Editing a nanobody against an Aequorivita HMA domain protein

The target is an HMA domain-containing protein from Aequorivita, and the sequence used here may be a single domain of it. The binding site is a helical face with neighbouring loops, where hydrophobic side chains lie among polar and charged ones. Every structure here is a model, and each effect on binding comes from calculation rather than experiment.

Target sequence: MFELTTLDLNQTTTLNQQVLVFGSNIDTQLKETVVKVLLQDLPGVTDISVDRDNWERILRLECNPEVPSDLVVAKVRSIGFKCYELVG

Starting nanobody sequence: QVQLVESGGGLVQAGGSLRLSCAVSGRTFGIDFGGWFRQAPGKEREFVATISWSTGSALYADSVKGRFTISRDTAKNMVFLQMNSLKIEDTALYYCAVYRVRPLGFGDVDVDPDYWGQGTQVTVSS

Backbone model:
């Protein structure tokens, strides 16, 4: 017999974080590392990943809702990579 | 010509610490990143850590996060790796590299290091 765990209703959560998704040409580990170092200093970014196995080399950011996607695109392009937002 | 010379490797017991140094000399055309890589016997060279030359912002392989710290001295053109809480699986030949981000046009980018050091051996014993 197992007791149900009580949800912690007093814990603050960031349930309204956004996920931004971009196509790119980040196709090696070192390119991914460079782009992650570049983007991790942006205020409000909490996670960065790249799916290099995807043909679009998907760059994915979890971040606060106020982070503009155009800022991310501009940053990645500023060091010479392709980057374009993927919208549903 | 650029030369990278690693030092500070050695034999250390598990749980111990070592500090690696990498001196960069010769004519460089700019450094955007410094990095440490390692290669254990029978394995491919793997990423350990990188640091932005201009900002000091660093990124680590998951296997070393919280234990290793990369740093650099831009005035002396040096890269360092402080290794704490060493484990047997950290045993490897450790290589330093410096690299630039080179836009090639039309979204192509080259980040491969042009220069590597000879490496410094780190051996962790139980």
């Amino acid at each position: 017999m197992f007791e149900l765990t009580t949800l912690d209703l007093n814990q603050t959560t960031t349930l309204n974080q956004q996920v931004l998704v971009f196509g790119s040409n980040i196709d090696t580990q070192l390119k991914e590392t460079v782009v992650k170092v570049l983007l991790q200093d942006l205020p409000g970014v909490t996670d960065i990943s790249v799916d290099r196995d995807n043909w679009e080399r998907i760059l994915r950011l979890e971040c606060n809702p106020e982070v503009p996607s155009d800022l991310v695109v501009a940053k990645v392009r500023s060091i010479g990579f392709k980057c374009y937002e993927l919208v549903g | 010509q650029v030369q990278l010379v690693e030092s500070g490797g050695g034999l250390v017991q598990a749980g111990g610490s070592l500090r690696l140094s990498c001196a960069v000399s010769g004519r460089t055309f700019g450094i955007d990143f410094g990095g440490w890589f390692r290669q254990a016997p029978g394995k491919e060279r793997e990423f350990v850590a990188t640091i932005s030359w201009s900002t000091g912002s660093a990124l680590y392989a998951d296997s070393v996060k919280g234990r290793f710290t990369i740093s650099r001295d831009t005035a002396k053109n040096m890269v360092f790796l402080q290794m704490n809480s060493l484990k047997i699986e950290d045993t490897a030949l450790y290589y330093c590299a410096v690299y630039r981000v080179r836009p090639l046009g039309f979204g192509d980018v080259d980040v491969d290091p042009d220069y590597w050091g000879q490496g410094t051996q780190v051996t962790v014993s139980s």

Numbering runs sequentially along each chain, without an antibody scheme. The target's helices contribute L30, K31, T33, V34, K36, V37, L38, Q40 and I79, with G80 and F81 in a loop. The starting binder places F33 of CDR1 against target V34 and V37, while CDR2 covers the stretch from T33 to D41. CDR3 reaches target L30, K31, V34 and I79 through F81. Each candidate is made from the best design so far, the parent sequence, and compared with it.

Let's talk about F29S, F33V and Y99M. Together they are predicted to help binding. In CDR1, binder position 29 has no lasting target contact before or after, while the smaller V33 keeps target V34 and V37 and adds L38. In CDR3, M99 retains the tyrosine's contact with target L30 and also reaches V34. Aliphatic side chains may fit this hydrophobic surface more closely than aromatic rings, though this candidate cannot separate the edits. All three enter the parent sequence.

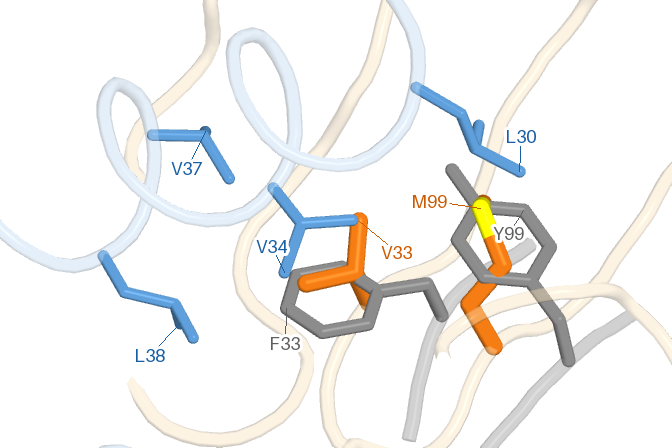
F33V and Y99M beside target L30, V34, V37 and L38, with old side chains gray, new ones orange and target residues blue. Each close-up shows one of several predicted models, with close polar atoms joined by dashes; the text counts only contacts that most of the models share.

Once D32N is introduced, the predicted interaction weakens sharply. This CDR1 residue only grazes target L38 in either form. Nearby, binder V33 loses target V34, and V101 trades I79 for V34. Removing the charge may disturb the loops, but the contacts do not explain so large a loss. The parent sequence stands.

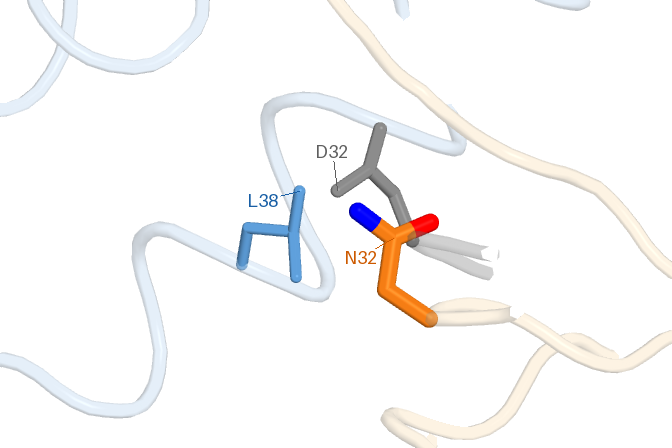
D32N beside target L38.

Under S52L, predicted binding is worse. The CDR2 serine lightly brushes target V37, L38 and D41, whereas leucine settles against L38. However, binder V33 loses L38, T50 loses V37 and T55 loses its packing on D41. In this setting, leucine seems to gain its contact at its neighbours' expense, and the edit is not kept.

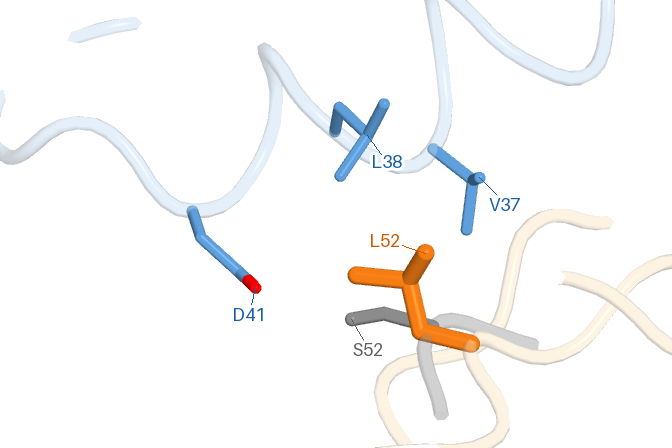
S52L beside target V37, L38 and D41.

Grafting M99Q onto the parent sequence greatly loosens its predicted grip. Methionine lies against target L30 and V34, but with glutamine the complex cannot be modelled reliably. The two side chains are similar in length, so a likely cause is placing a polar amide against hydrocarbon that offers it no hydrogen bonds. M99 stays.

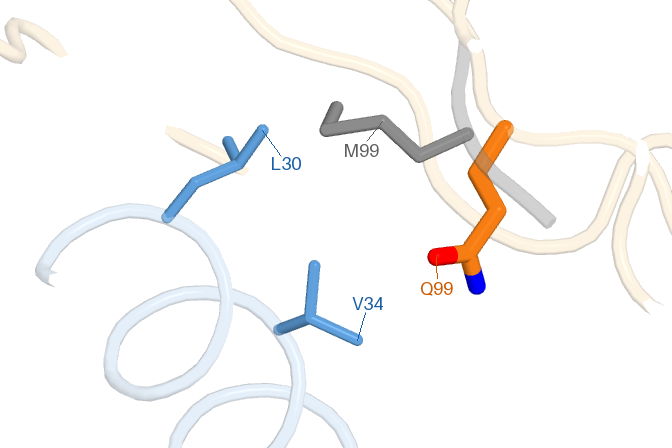
M99Q, laid onto the parent's pose, beside target L30 and V34.

After V33F, the predicted affinity is much lower. The restored phenylalanine touches target V34 and V37 but misses L38, and binder V111 loses V34. This reversal isolates one of the first candidate's edits and shows that valine matters in this background, probably because the ring is too bulky to let its neighbours sit close. V33 stays.

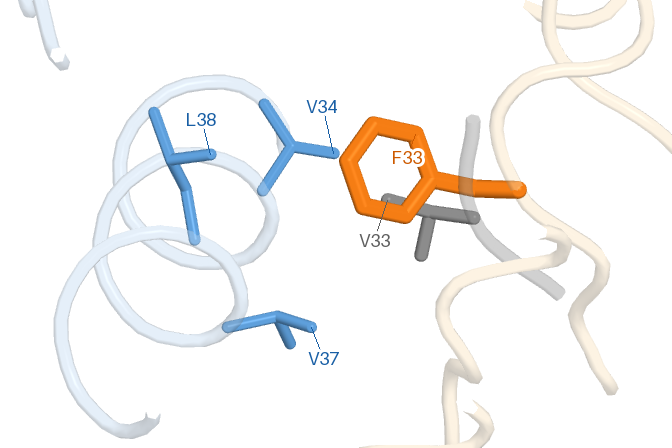
V33F beside target V34, V37 and L38.

Let's talk about S52D, A58S and L59F, all in CDR2. The set is expected to hurt binding. Binder D52 contacts target L38 but brings its negative charge close to D41. S58 keeps the hydrogen bond to target Q40, which uses the backbone, while F59 holds K36 and V37 but gives up T33. Repulsion and lost packing are both plausible causes, and none of the edits is kept.

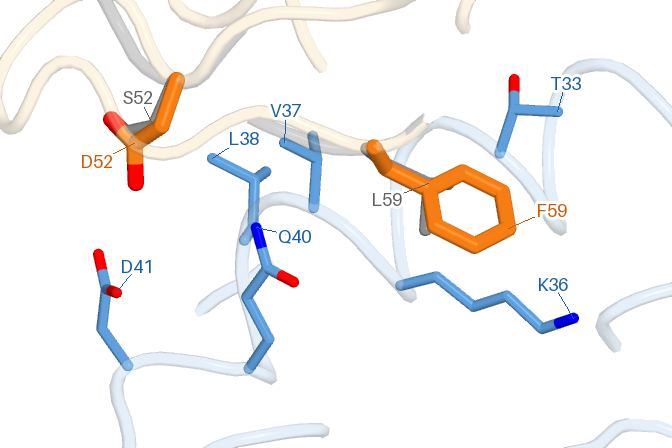
L59F and S52D beside target T33, K36, V37, L38, Q40 and D41.

Once T55K is introduced, the predicted interaction persists essentially unaltered. The CDR2 threonine both touches and hydrogen bonds to target D41. Lysine keeps only the packing, with no salt bridge despite the opposite charges. Binder S52 picks up a hydrogen bond to D41, which may compensate. The parent sequence retains T55.

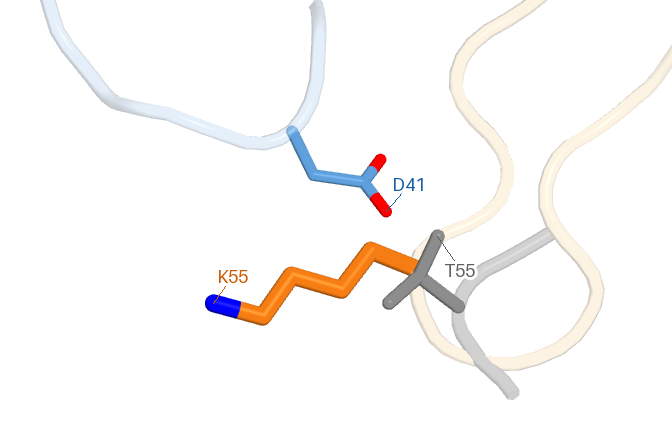
T55K beside target D41.

Under D32I, V33M and T55I, modelled binding is far worse. The binder shifts on the target, and its I32 only skims V34 and I79. Binder M33 touches target V34 and V37 but not L38, while I55, lacking a hydroxyl, loses D41 entirely. The result fits a preference for a compact residue at position 33, but the edits share the blame and all are dropped.

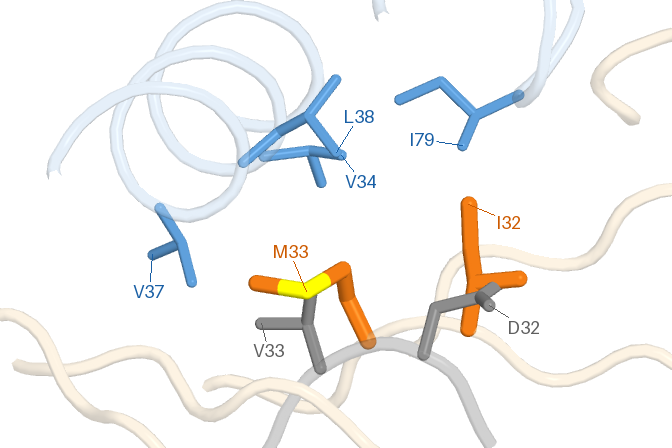
V33M and D32I beside target V34, V37, L38 and I79.

Grafting T50N, S57D and V111Y onto the parent sequence severely loosens its predicted grip. No trustworthy pose emerges, so only the old contacts can guide us. In CDR2, T50 rests on target V37 and S57 hydrogen bonds to D41, which an aspartate could repel. In CDR3, V111 nestles against target L30, K31 and V34, where tyrosine may be too large. The set is discarded.

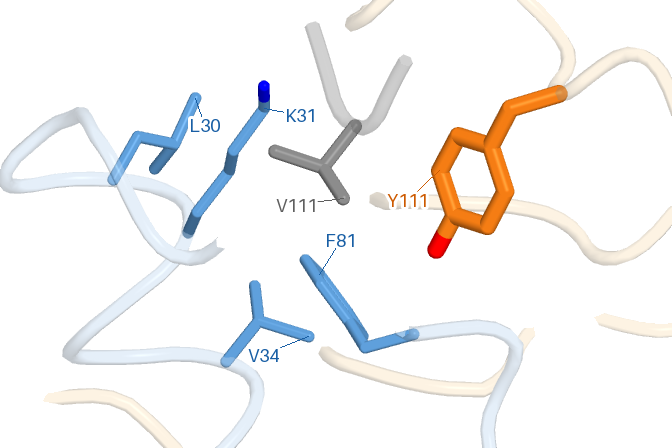
V111Y, laid onto the parent's pose, beside target L30, K31, V34 and F81.

After V111N, the expected affinity is much lower. Asparagine keeps none of valine's contacts with target L30, K31 and V34. The binder moves, and CDR3 also loses its hydrogen bond to target N25, its salt bridge with K31 and V109's contact with F81. A small hydrophobic residue here appears to anchor the loop, so V111 stays.

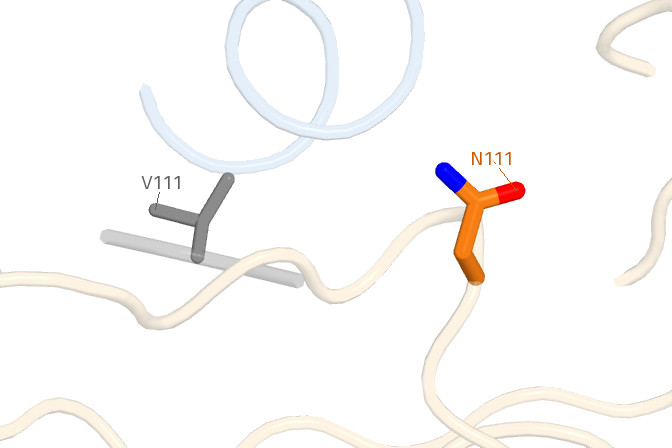
V111N, with the old binder laid onto the new pose and no target residue near enough to draw.

Let's talk about V109N. It is predicted to hurt binding badly. This CDR3 valine lies against target K31 and F81 and makes a backbone hydrogen bond to K31, whereas asparagine finds no stable contact. The pose shifts, and binder G107 loses target N25 while D108 and V111 lose K31. An amide probably suits the aromatic ring and the lysine's hydrocarbon stem poorly. V109 stays.

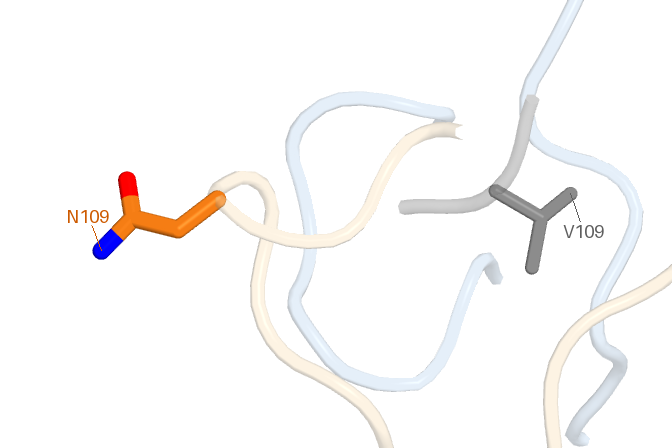
V109N, with the old binder laid onto the new pose and no target residue near enough to draw.

Once D108S is introduced, the modelled interaction remains about as strong. The CDR3 aspartate's salt bridge with target K31 disappears, and serine merely brushes N25. Water may compete for this ion pair, leaving it little net value. This also suggests that the broken bridge is not the main problem with V111N or V109N. The parent sequence is unchanged.

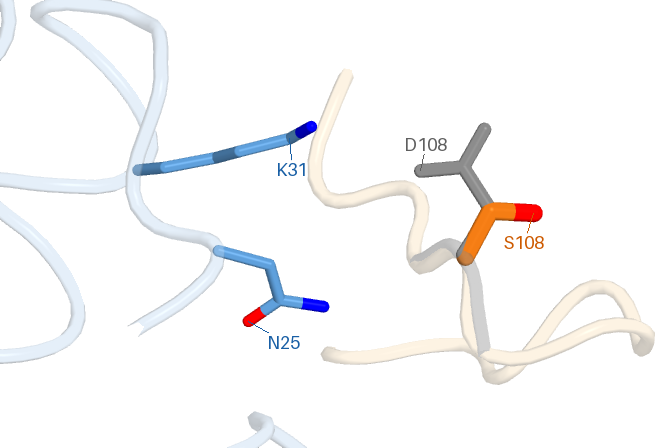
D108S beside target N25 and K31.

Under D32N, G35A and S52L, predicted binding is better. The binder adopts a different pose, with N32 clear of the target, A35 just grazing L30 and L52 resting on V37. Framework residues F37 and R45 engage target Q29, while binder V33 gives up V37 and L38, and T55 loses its hydrogen bond to D41.

D32N and S52L each do harm alone, so their effects depend on context. The added methyl group at position 35, beside CDR1, may favor a pose that accommodates them, but G35A is not tested by itself. All three edits join the parent sequence.

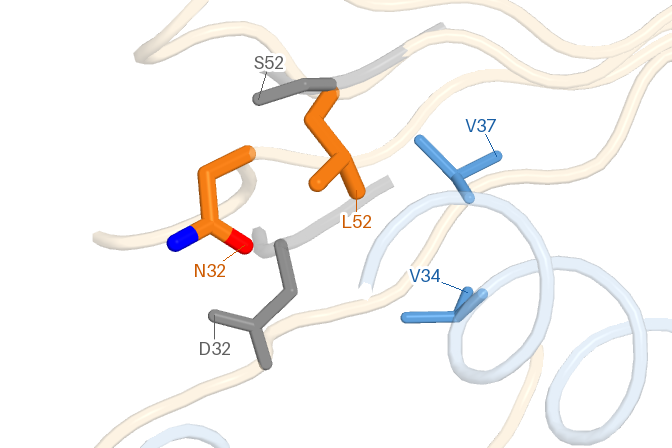
S52L and D32N beside target V34 and V37, with the old binder laid onto the new pose.

Grafting L52H, L59H and V109F onto the new parent sequence loosens its predicted grip. Binder H52 loses target V37. H59 gives up K36 but hydrogen bonds to D41 and the backbone of V37, while F109 moves from target K82 to G80. The pose shifts, and binder T50 loses T33 and V37. The new polar contacts apparently fail to repay what is lost, and the set is not kept.

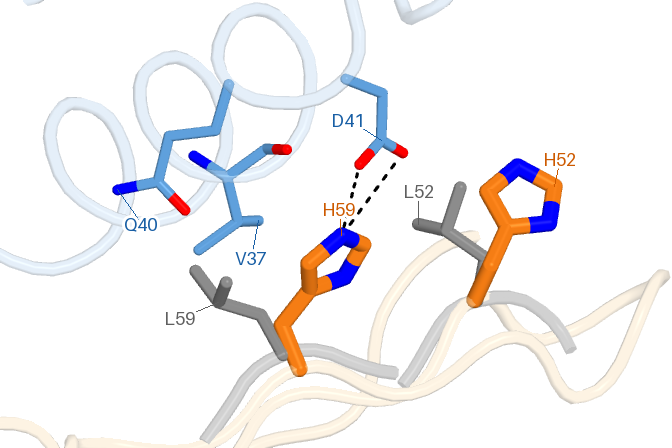
L59H and L52H beside target V37, Q40 and D41, with the old binder laid onto the new pose.

After A97G, the predicted affinity is higher. Alanine, at the base of CDR3, only grazes target L30, and glycine makes no lasting contact. The gains lie elsewhere: binder N32 now rests on target I79 and hydrogen bonds to its backbone, and L52 reaches L38. Binder R45 loses its bonds to Q29, and T50 loses V37. Extra room or flexibility may let the binder settle more favorably, and G97 enters the parent sequence.

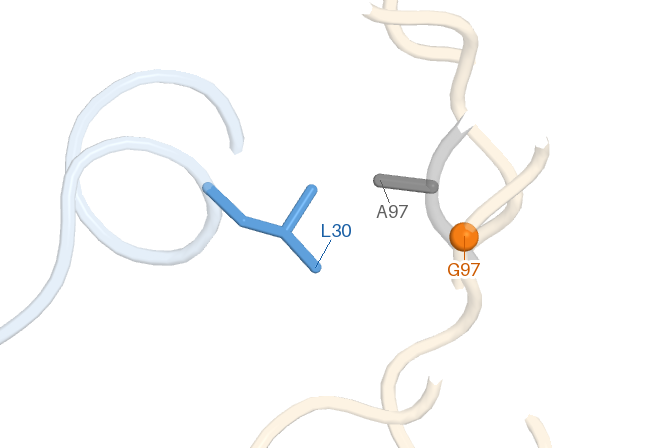
A97G beside target L30.

Let's talk about T50S, A58V and V109Q. Together they are computed to hurt binding. Binder T50 hydrogen bonds to target T33 and lies against T33 and V34, whereas serine, lacking the methyl group, hardly reaches T33. V58 preserves the backbone bond to target Q40, and Q109 still touches G80. Position 50 shows the clearest loss, though it is not isolated. The parent sequence stands.

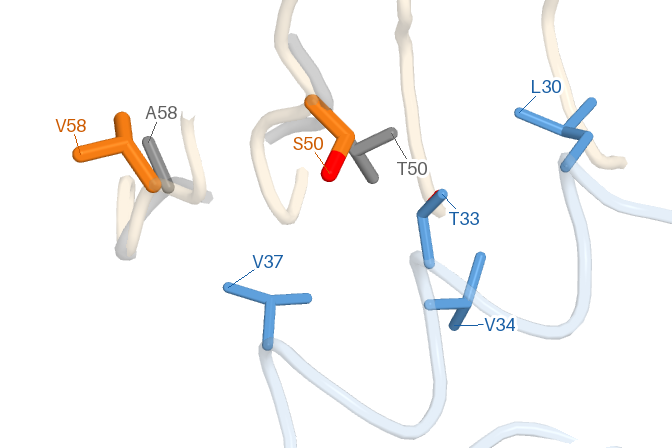
T50S and A58V near target L30, T33, V34 and V37.

The best design overall is therefore the A97G candidate, which carries F29S, D32N, F33V, G35A, S52L, A97G and Y99M. It is predicted to bind far better than the starting nanobody, and its interface is modelled with confidence.

Final sequence: QVQLVESGGGLVQAGGSLRLSCAVSGRTSGINVGAWFRQAPGKEREFVATILWSTGSALYADSVKGRFTISRDTAKNMVFLQMNSLKIEDTALYYCGVMRVRPLGFGDVDVDPDYWGQGTQVTVSS

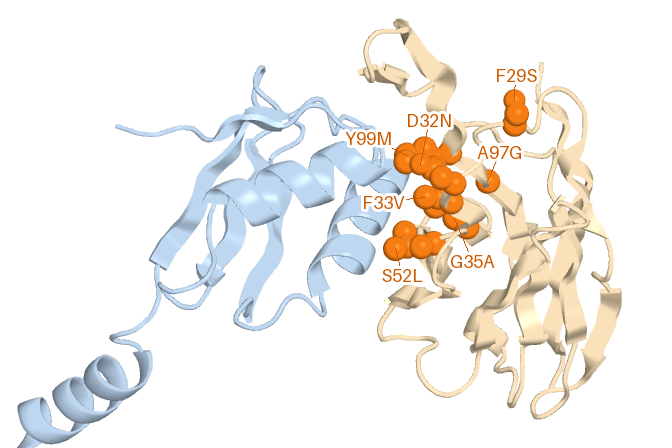
The final complex, with the target pale blue, the binder pale orange and side chains that differ from the start as orange spheres.

The predictions favor covering the target's hydrophobic surface with modestly sized nonpolar side chains. Binder V33 sits on target V34, M99 spans V34 and F81, and V109 and V111 cover the loop at G80 and F81. Binder L52 and L59 cover target V37, reaching L38 and T33 respectively, while framework F37, F47 and W116 meet Q29, L30 and T33. Hydrogen bonds complete the modelled interface, from binder T50 to target T33, N32 to the I79 backbone, the A58 backbone to Q40, and D114 to T28.

The models argue against bulk at binder position 33, amides at 99, 109 and 111 and, less certainly, negative charge near target D41. Opposite charges aimed at target K31 or D41 bring little predicted benefit. Small residues at binder positions 35 and 97 seem to influence how the binder sits, and N32 and L52 are favored only in combination with G35A, so they are best carried over as a set.